# Side-chain replacements in a minibinder against Arabidopsis HCS1

The target is chloroplastic biotin–protein ligase 1 (HCS1) from Arabidopsis thaliana.

Target sequence: AMESDASCSLVLCGKSSVETEVAKGLKNKNSLKLPDNTKVSLILESEAKNLVKDDDNSFNLSLFMNSIITHRFGRFLIWSPRLSSTHDVVSHNFSELPVGSVCVTDIQFKGRGRTKNVWESPKGCLMYSFTLEMEDGRVVPLIQYVVSLAVTEAVKDVCDKKGLPYIDVKIKWPNDLYVNGLKVGGILCTSTYRSKKFNVSVGVGLNVDNGQPTTCLNAVLKGMAPESNLLKREEILGAFFHKFEKFFDLFMDQGFKSLEELYYRTWLHSEQRVIVEDKVEDQVVQNVVTIQGLTSSGYLLAVGDDNQMYELHPDGNSFDFFKGLVRRKI

Starting binder sequence: SPEELADQIRELADQLRELVDEFQRAVENGDMDRARELLLEINQLAWRILDLARELLRALGDPEARELLRIAYELMDLATDFLRAITQGDLDRAQEILQDMRELADRLLELVQELRERS

Predicted complex (target, then binder):
Amino acid sequence: AMESDASCSLVLCGKSSVETEVAKGLKNKNSLKLPDNTKVSLILESEAKNLVKDDDNSFNLSLFMNSIITHRFGRFLIWSPRLSSTHDVVSHNFSELPVGSVCVTDIQFKGRGRTKNVWESPKGCLMYSFTLEMEDGRVVPLIQYVVSLAVTEAVKDVCDKKGLPYIDVKIKWPNDLYVNGLKVGGILCTSTYRSKKFNVSVGVGLNVDNGQPTTCLNAVLKGMAPESNLLKREEILGAFFHKFEKFFDLFMDQGFKSLEELYYRTWLHSEQRVIVEDKVEDQVVQNVVTIQGLTSSGYLLAVGDDNQMYELHPDGNSFDFFKGLVRRKI
Amino acid sequence: SPEELADQIRELADQLRELVDEFQRAVENGDMDRARELLLEINQLAWRILDLARELLRALGDPEARELLRIAYELMDLATDFLRAITQGDLDRAQEILQDMRELADRLLELVQELRERS
Repeated sequence: AMESDASCSLVLCGKSSVETEVAKGLKNKNSLKLPDNTKVSLILESEAKNLVKDDDNSFNLSLFMNSIITHRFGRFLIWSPRLSSTHDVVSHNFSELPVGSVCVTDIQFKGRGRTKNVWESPKGCLMYSFTLEMEDGRVVPLIQYVVSLAVTEAVKDVCDKKGLPYIDVKIKWPNDLYVNGLKVGGILCTSTYRSKKFNVSVGVGLNVDNGQPTTCLNAVLKGMAPESNLLKREEILGAFFHKFEKFFDLFMDQGFKSLEELYYRTWLHSEQRVIVEDKVEDQVVQNVVTIQGLTSSGYLLAVGDDNQMYELHPDGNSFDFFKGLVRRKI
Repeated sequence: SPEELADQIRELADQLRELVDEFQRAVENGDMDRARELLLEINQLAWRILDLARELLRALGDPEARELLRIAYELMDLATDFLRAITQGDLDRAQEILQDMRELADRLLELVQELRERS
């Protein structure tokens, strides 16, 4: 049959001659691997005219690279029109890629190998993954908050610079992005420890211009200013790396405290009062608590009307922030 | 209200100028631990100014509110650039950034005053 493991073409693009030489080296050695038996073809940007279609839905590699002003992040790009996972590309090939490399795709689908699923991720989503290194494992879990803040600030920055209406993108703890009560994005961080460093891979999905499932940033803009210019995935990604690199430098030098106030102004939970239900010896006990922020480990910190401090963990509780109720699981 | 937002921004801009002056003295005295503490405060204050400027722009939609926003962004960029400069031991660059911060703080106060007088 003709349905052997699919082949996958990865287009490699570098900001400068240094990254371009890395791309050539990777191509010559065919060094990148994907899970399962997916066959990988590496193509330099200069060779990729047939894959880079001249339609308005493909990620514009030149537009993105021209926007990059960072020293570390976003300077080496991997693109494919379709991938099962941008996260797998950067995480499985972490040691072969420059740290800070980014993988972008126009369509991301689930499953491995062949699939009969006719469902694909909506076009217009910004789907990307990138890498970083850290030495201190105690603060690795906080990186997801730095990333979420960089995404929200990147959207605001692009809107501000284009004279567009303010889009109030909010963070729902721990890793979701919301506008007007609807989810528009999510963040996934994974890490492995090797050679006295944590190798961190970050995946981000952001609904910029997709028609489904329900909303995206451009739909919100049209509702606010029907005649306005729309957001482009390339602009947001460029702004993301500019914000992220500055936030990451600040975070690494001064800790999360340097970003903390901005984070709390952006998340959904400032001074939120919730009822915490717990079972003590066959009785349901309810306490009203006020969310104060995050612990140093990244859990929710709250104070009760009894002036007791509560540390609320995502694994040990059921959270319904829209109803203001937290239940202990089981 | 736009008037309340402008008053809040003015108060924060006054605090910013005092912090930048204190920052200048810490740098001149070679007290880099104190300089790093003040930089954190300056950065947090710039974030607050940014949020208020966004609300003001949403309320007024005029060029002065956009200029407040631009100044707040530049202050945050300069704070990060200063941290890089002192970490690298580039004191000449650090001094340039400090001067730029002082000029932006003064510009911010002028702009808020113009907004209040225009109303």

All structures and effects on binding described here are computed predictions, not measurements.

## Leucine 69 to asparagine and threonine 87 to glutamine

Changing leucine 69 to asparagine and threonine 87 to glutamine, both in binder helix 3, is predicted to destabilize the complex greatly. In the starting binder, which serves as the parent, Leu69 rests against target Asp160 and Thr87 grazes target Asp253. The new design cannot be placed reliably on the target, so its contacts offer no explanation. Neither replacement is kept.

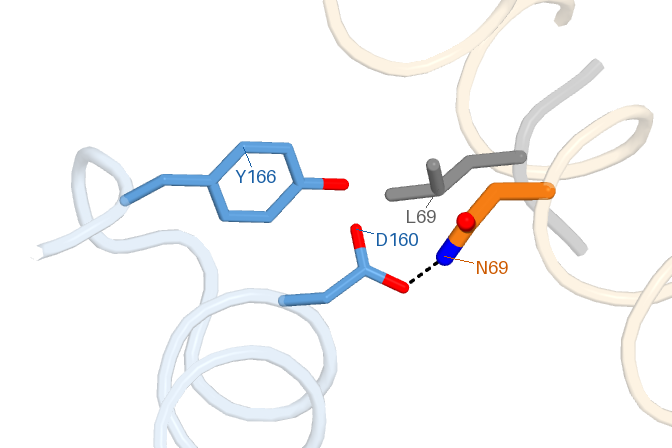
Leucine 69 to asparagine, with the old side chain in gray, the new one in orange, and target Asp160 and Tyr166 in blue. Here and below, any dashes link polar atoms that lie close in one sampled model; only those that persist from model to model count as bonds in the text.

## Tryptophan 47 to serine and threonine 87 to glutamine

Pairing tryptophan 47 to serine, in helix 2, with threonine 87 to glutamine leaves predicted binding about level, and the parent stays. Trp47 lies against target Phe247 and Leu262, whereas Ser47 hydrogen-bonds to target Arg265. Gln87 adds a hydrogen bond to target Asp253, and these polar gains may offset the lost packing. Since Gln87 is tolerated here, Asn69 is the likelier cause of the preceding loss.

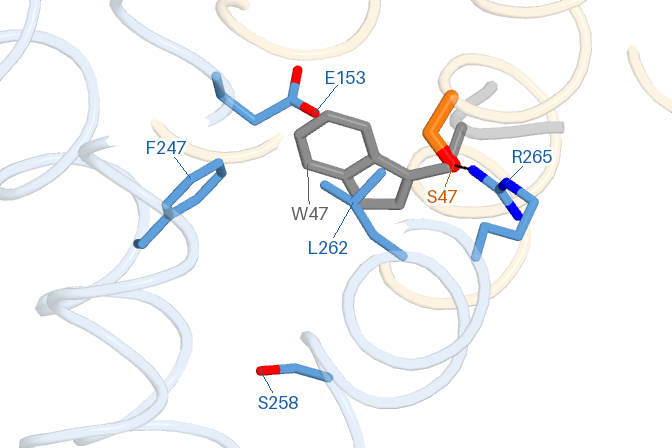
Tryptophan 47 to serine, with target Glu153, Phe247, Ser258, Leu262 and Arg265.

## Asparagine 43 to leucine and leucine 83 to tyrosine

With asparagine 43 to leucine and leucine 83 to tyrosine, the design roughly matches the parent in silico and is not adopted. In helix 2, position 43 trades a hydrogen bond to the backbone of target Ser258 for contact with target Leu250. In helix 3, position 83 leaves that same leucine and gains hydrogen bonds to target Asp253 and Gln254. The effects may cancel, or both may be small.

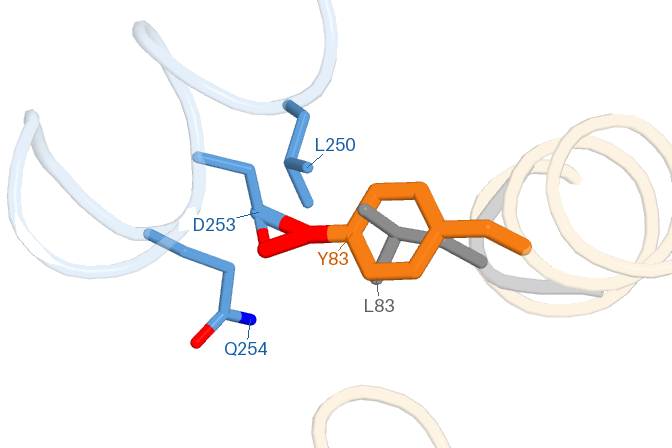
Leucine 83 to tyrosine, with target Leu250, Asp253 and Gln254.

## Threonine 80 to phenylalanine and threonine 87 to arginine

Threonine 80 to phenylalanine together with threonine 87 to arginine gives a better predicted binder, which becomes the parent. Phe80 keeps the threonine's contact with target Lys246 and extends to target Asp249. Where Thr87 only skims the surface, Arg87 forms salt bridges with target Asp249 and Asp253 and hydrogen-bonds to the Asp249 backbone. Broader packing and complementary charge plausibly outweigh a lost salt bridge between binder Asp81 and target Lys246, though neither replacement can be credited alone.

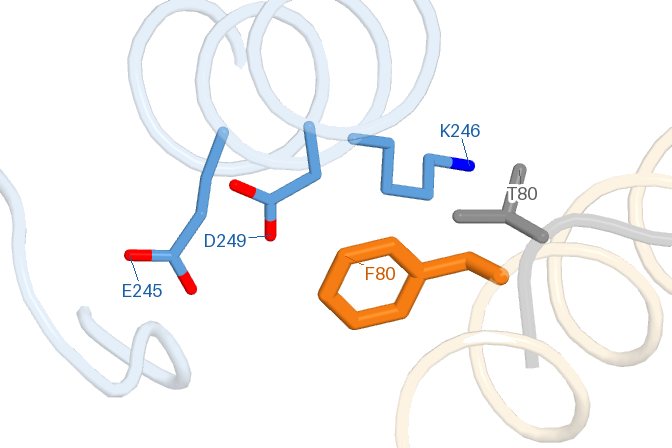
Threonine 80 to phenylalanine, with target Glu245, Lys246 and Asp249.

## Leucine 40 to glutamine

The design carrying leucine 40 to glutamine is far less likely to bind, by the model, and is dropped. Leu40, in helix 2, sits against target Ser258, and with glutamine no dependable arrangement of the complex emerges. A polar amide may be costly to bury where leucine fits without needing hydrogen-bond partners.

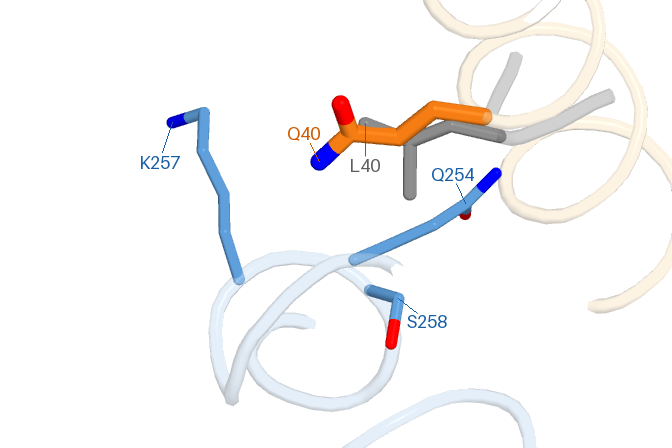
Leucine 40 to glutamine, with target Gln254, Lys257 and Ser258.

## Aspartate 51 to tryptophan

Changing aspartate 51 to tryptophan yields a much poorer predicted binder, so the parent stands. From helix 2, Asp51 forms a salt bridge with target Arg265. Tryptophan removes that charge and adds considerable bulk. Either could be responsible, but the modelled complex is too uncertain to tell.

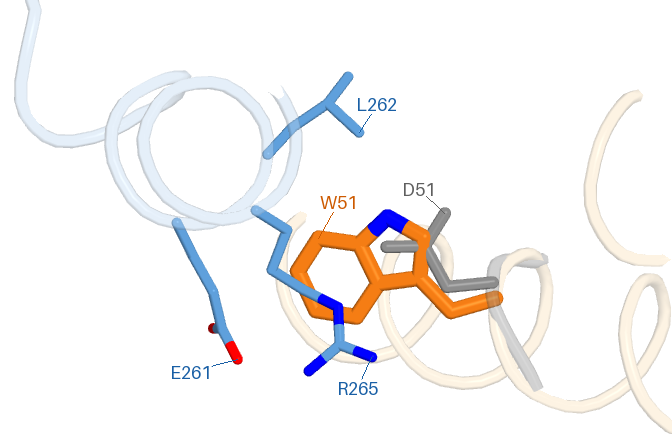
Aspartate 51 to tryptophan, with target Glu261, Leu262 and Arg265.

## Asparagine 43 to phenylalanine

Asparagine 43 to phenylalanine is predicted to stabilize the complex substantially and is carried forward. In the parent, Asn43 hardly reaches target Leu250. Phe43 settles against it, and binder Phe80 now also meets target Phe247 and Leu250, although binder Arg48 loses its salt bridge to target Glu261.

The two rings appear to cover this hydrophobic patch together. Leucine at 43 also reaches the patch without a net gain, but that earlier design lacks Phe80 and carries Tyr83, so the advantage could reflect the ring, its neighbors or both.

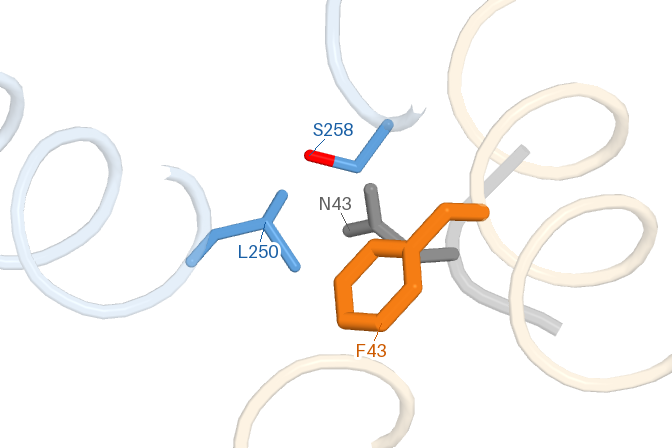
Asparagine 43 to phenylalanine, with target Leu250 and Ser258.

## Glutamine 44 to histidine

Glutamine 44 to histidine makes little difference to predicted binding and is not retained. Gln44, in helix 2, brushes target Lys257 and Glu261, while His44 hydrogen-bonds to the backbone of target Ser258. That gain may be offset as binder Phe80 loses contact with target Phe247 and Leu250.

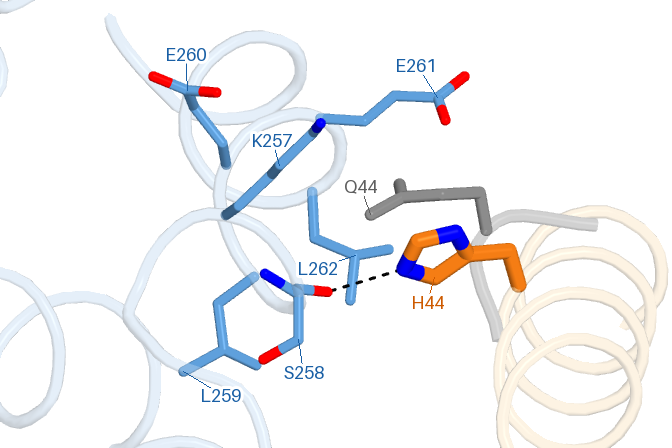
Glutamine 44 to histidine, with target residues Lys257 through Leu262.

## Tryptophan 47 to aspartate

With tryptophan 47 to aspartate, the design underperforms the parent in silico and is set aside. In this parent, Trp47 spans target Phe247, Leu250, Ser258, Leu259 and Leu262. Of these, Asp47 keeps only Leu262. It gains a salt bridge with target Arg265 but lies near the like charge of target Glu153. Given the earlier tolerance of serine, the loss may owe something to the negative charge, or to the ring mattering more beside binder Phe43 and Phe80.

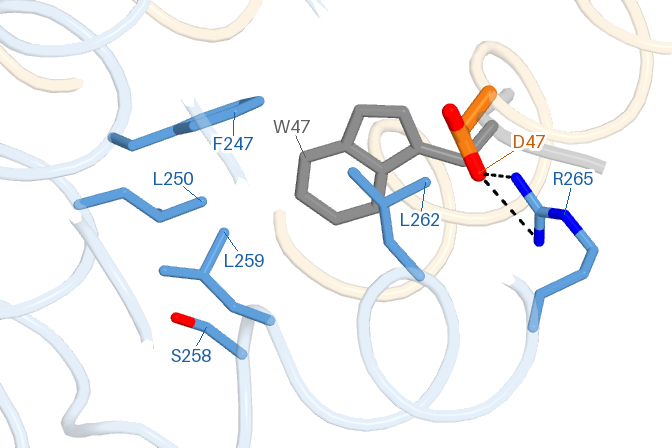
Tryptophan 47 to aspartate, with target Phe247, Leu250, Leu259, Leu262 and Arg265.

## Arginine 66 to serine

After changing arginine 66 to serine, the design is about as likely to bind, by the model, and the parent is kept. Arg66 makes only glancing contact with target Gly163, and Ser66 has no lasting partner. The position seems peripheral to the interface.

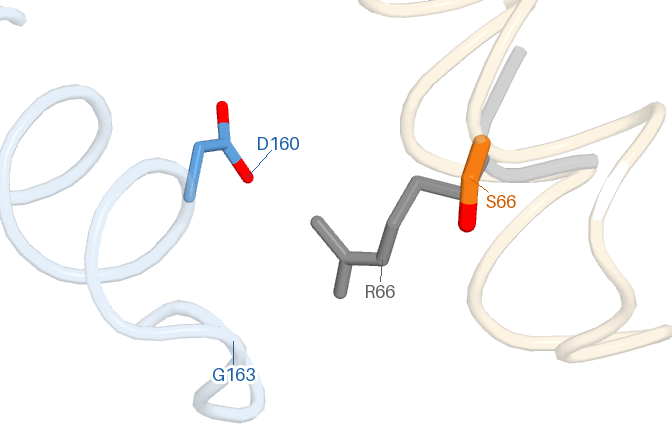
Arginine 66 to serine, with target Asp160 and Gly163.

## Glutamine 44 to arginine

The design with glutamine 44 to arginine outperforms the parent in silico and takes its place. Arg44 lies against target Glu261, which glutamine scarcely reaches. Elsewhere, binder Arg36 gains hydrogen bonds to target Gln254 and the backbone of target Asp253. A long, positive side chain probably suits the neighboring glutamate better than glutamine or histidine does, although no salt bridge to it is modelled.

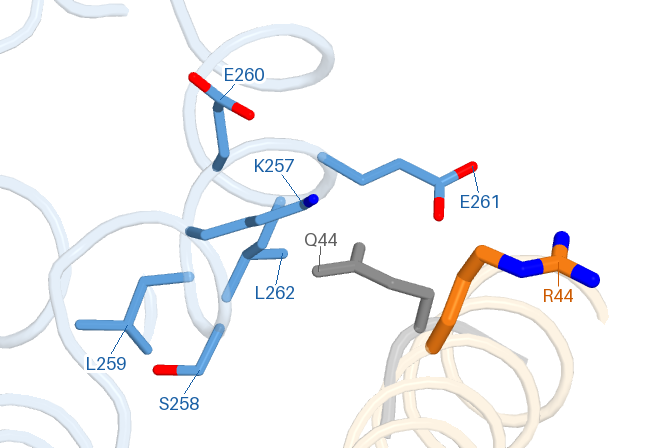
Glutamine 44 to arginine, with target residues Lys257 through Leu262.

## Arginine 44 to serine and arginine 54 to asparagine

Combining arginine 44 to serine with arginine 54 to asparagine is predicted to destabilize the complex severely, and both arginines stay. In the parent, Arg44 contacts target Glu261, while Arg54, further along helix 2, forms salt bridges with target Glu153, Asp157 and Asp160. A short, neutral asparagine is unlikely to satisfy that acidic cluster. However, the design finds no well-defined position on the target, and the two effects cannot be separated.

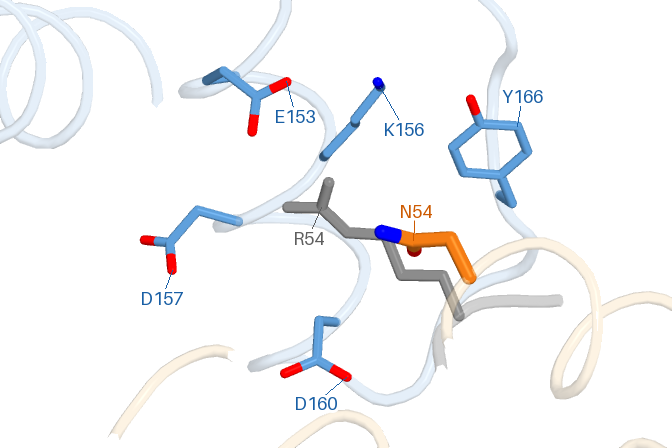
Arginine 54 to asparagine, with target Glu153, Lys156, Asp157, Asp160 and Tyr166.

## Arginine 58 to methionine and arginine 66 to threonine

Arginine 58 to methionine plus arginine 66 to threonine produces a far poorer predicted binder, which is discarded. Arg58, in helix 2, leans on target Tyr166, whereas Met58 shifts to target Pro165. Binder Arg36 also exchanges its hydrogen bonds for a salt bridge with target Asp253. Neither residue at 66 holds a steady contact, and serine is tolerated there, so suspicion falls on position 58. Arginine often pairs well with aromatic rings, but this replacement is not tested alone.

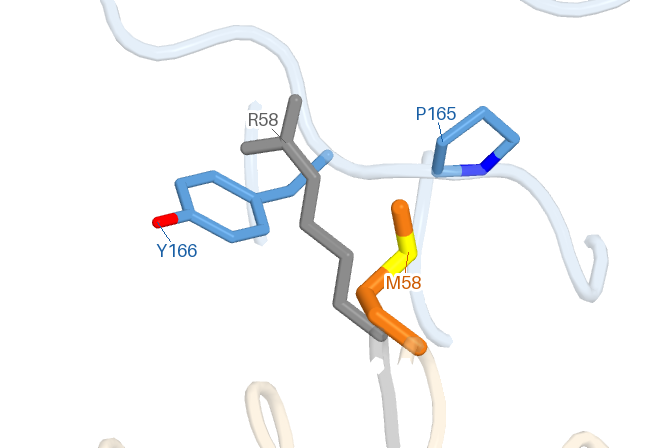
Arginine 58 to methionine, with target Pro165 and Tyr166.

## Tryptophan 47 to glutamate

Changing tryptophan 47 to glutamate makes the design underperform in silico by a wide margin, and tryptophan is retained. Glu47 touches only target Leu262 and lacks the salt bridge that aspartate makes to target Arg265. Binder Arg36 again loses its hold on target Gln254. Both acidic replacements suggest that a carboxylate is ill suited to this largely nonpolar surface.

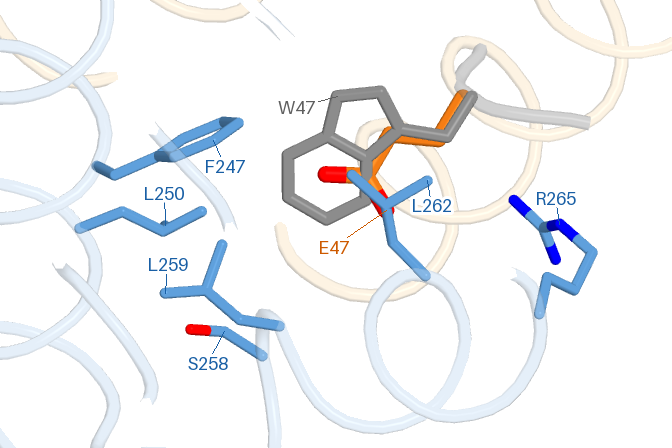
Tryptophan 47 to glutamate, with target Phe247, Leu250, Leu259, Leu262 and Arg265.

## The retained replacements

The best design carries asparagine 43 to phenylalanine, glutamine 44 to arginine, threonine 80 to phenylalanine and threonine 87 to arginine. It is a far better predicted binder than the starting sequence, and its interface is modelled with confidence.

Final binder sequence: SPEELADQIRELADQLRELVDEFQRAVENGDMDRARELLLEIFRLAWRILDLARELLRALGDPEARELLRIAYELMDLAFDFLRAIRQGDLDRAQEILQDMRELADRLLELVQELRERS

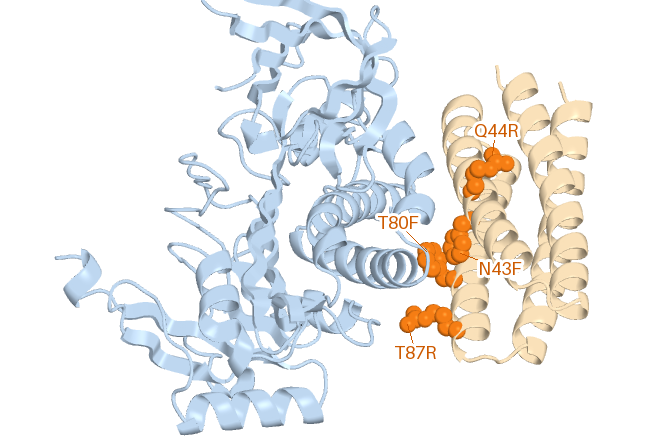
The whole final complex, with the target in pale blue, the binder in pale orange and side chains that differ from the start as orange spheres.

## What the predictions favor against HCS1

The predictions favor a hydrophobic center presented by binder helices 2 and 3. Aromatic side chains at 43, 47 and 80, supported by Leu83, cover the target patch formed by Phe247, Leu250, Leu259 and Leu262. Leucine is preferred to a polar amide at binder position 40, and probably at 69.

Around this center, the favored residues largely complement the target's charges. Binder Arg54 faces target Glu153, Asp157 and Asp160, binder Arg87 meets target Asp249 and Asp253, and binder Arg44 lies beside target Glu261. Binder Asp51 pairs with target Arg265, while binder Arg58 rests on target Tyr166. Support for positions 54, 58, 69, 80 and 87 comes only from paired replacements and is less certain.

The predictions argue against acidic residues at 47, a bulky neutral residue at 51 and, more tentatively, giving up the arginines at 54 and 58. They also show no net reward for a new hydrogen bond or salt bridge that comes at the expense of packing over the hydrophobic patch.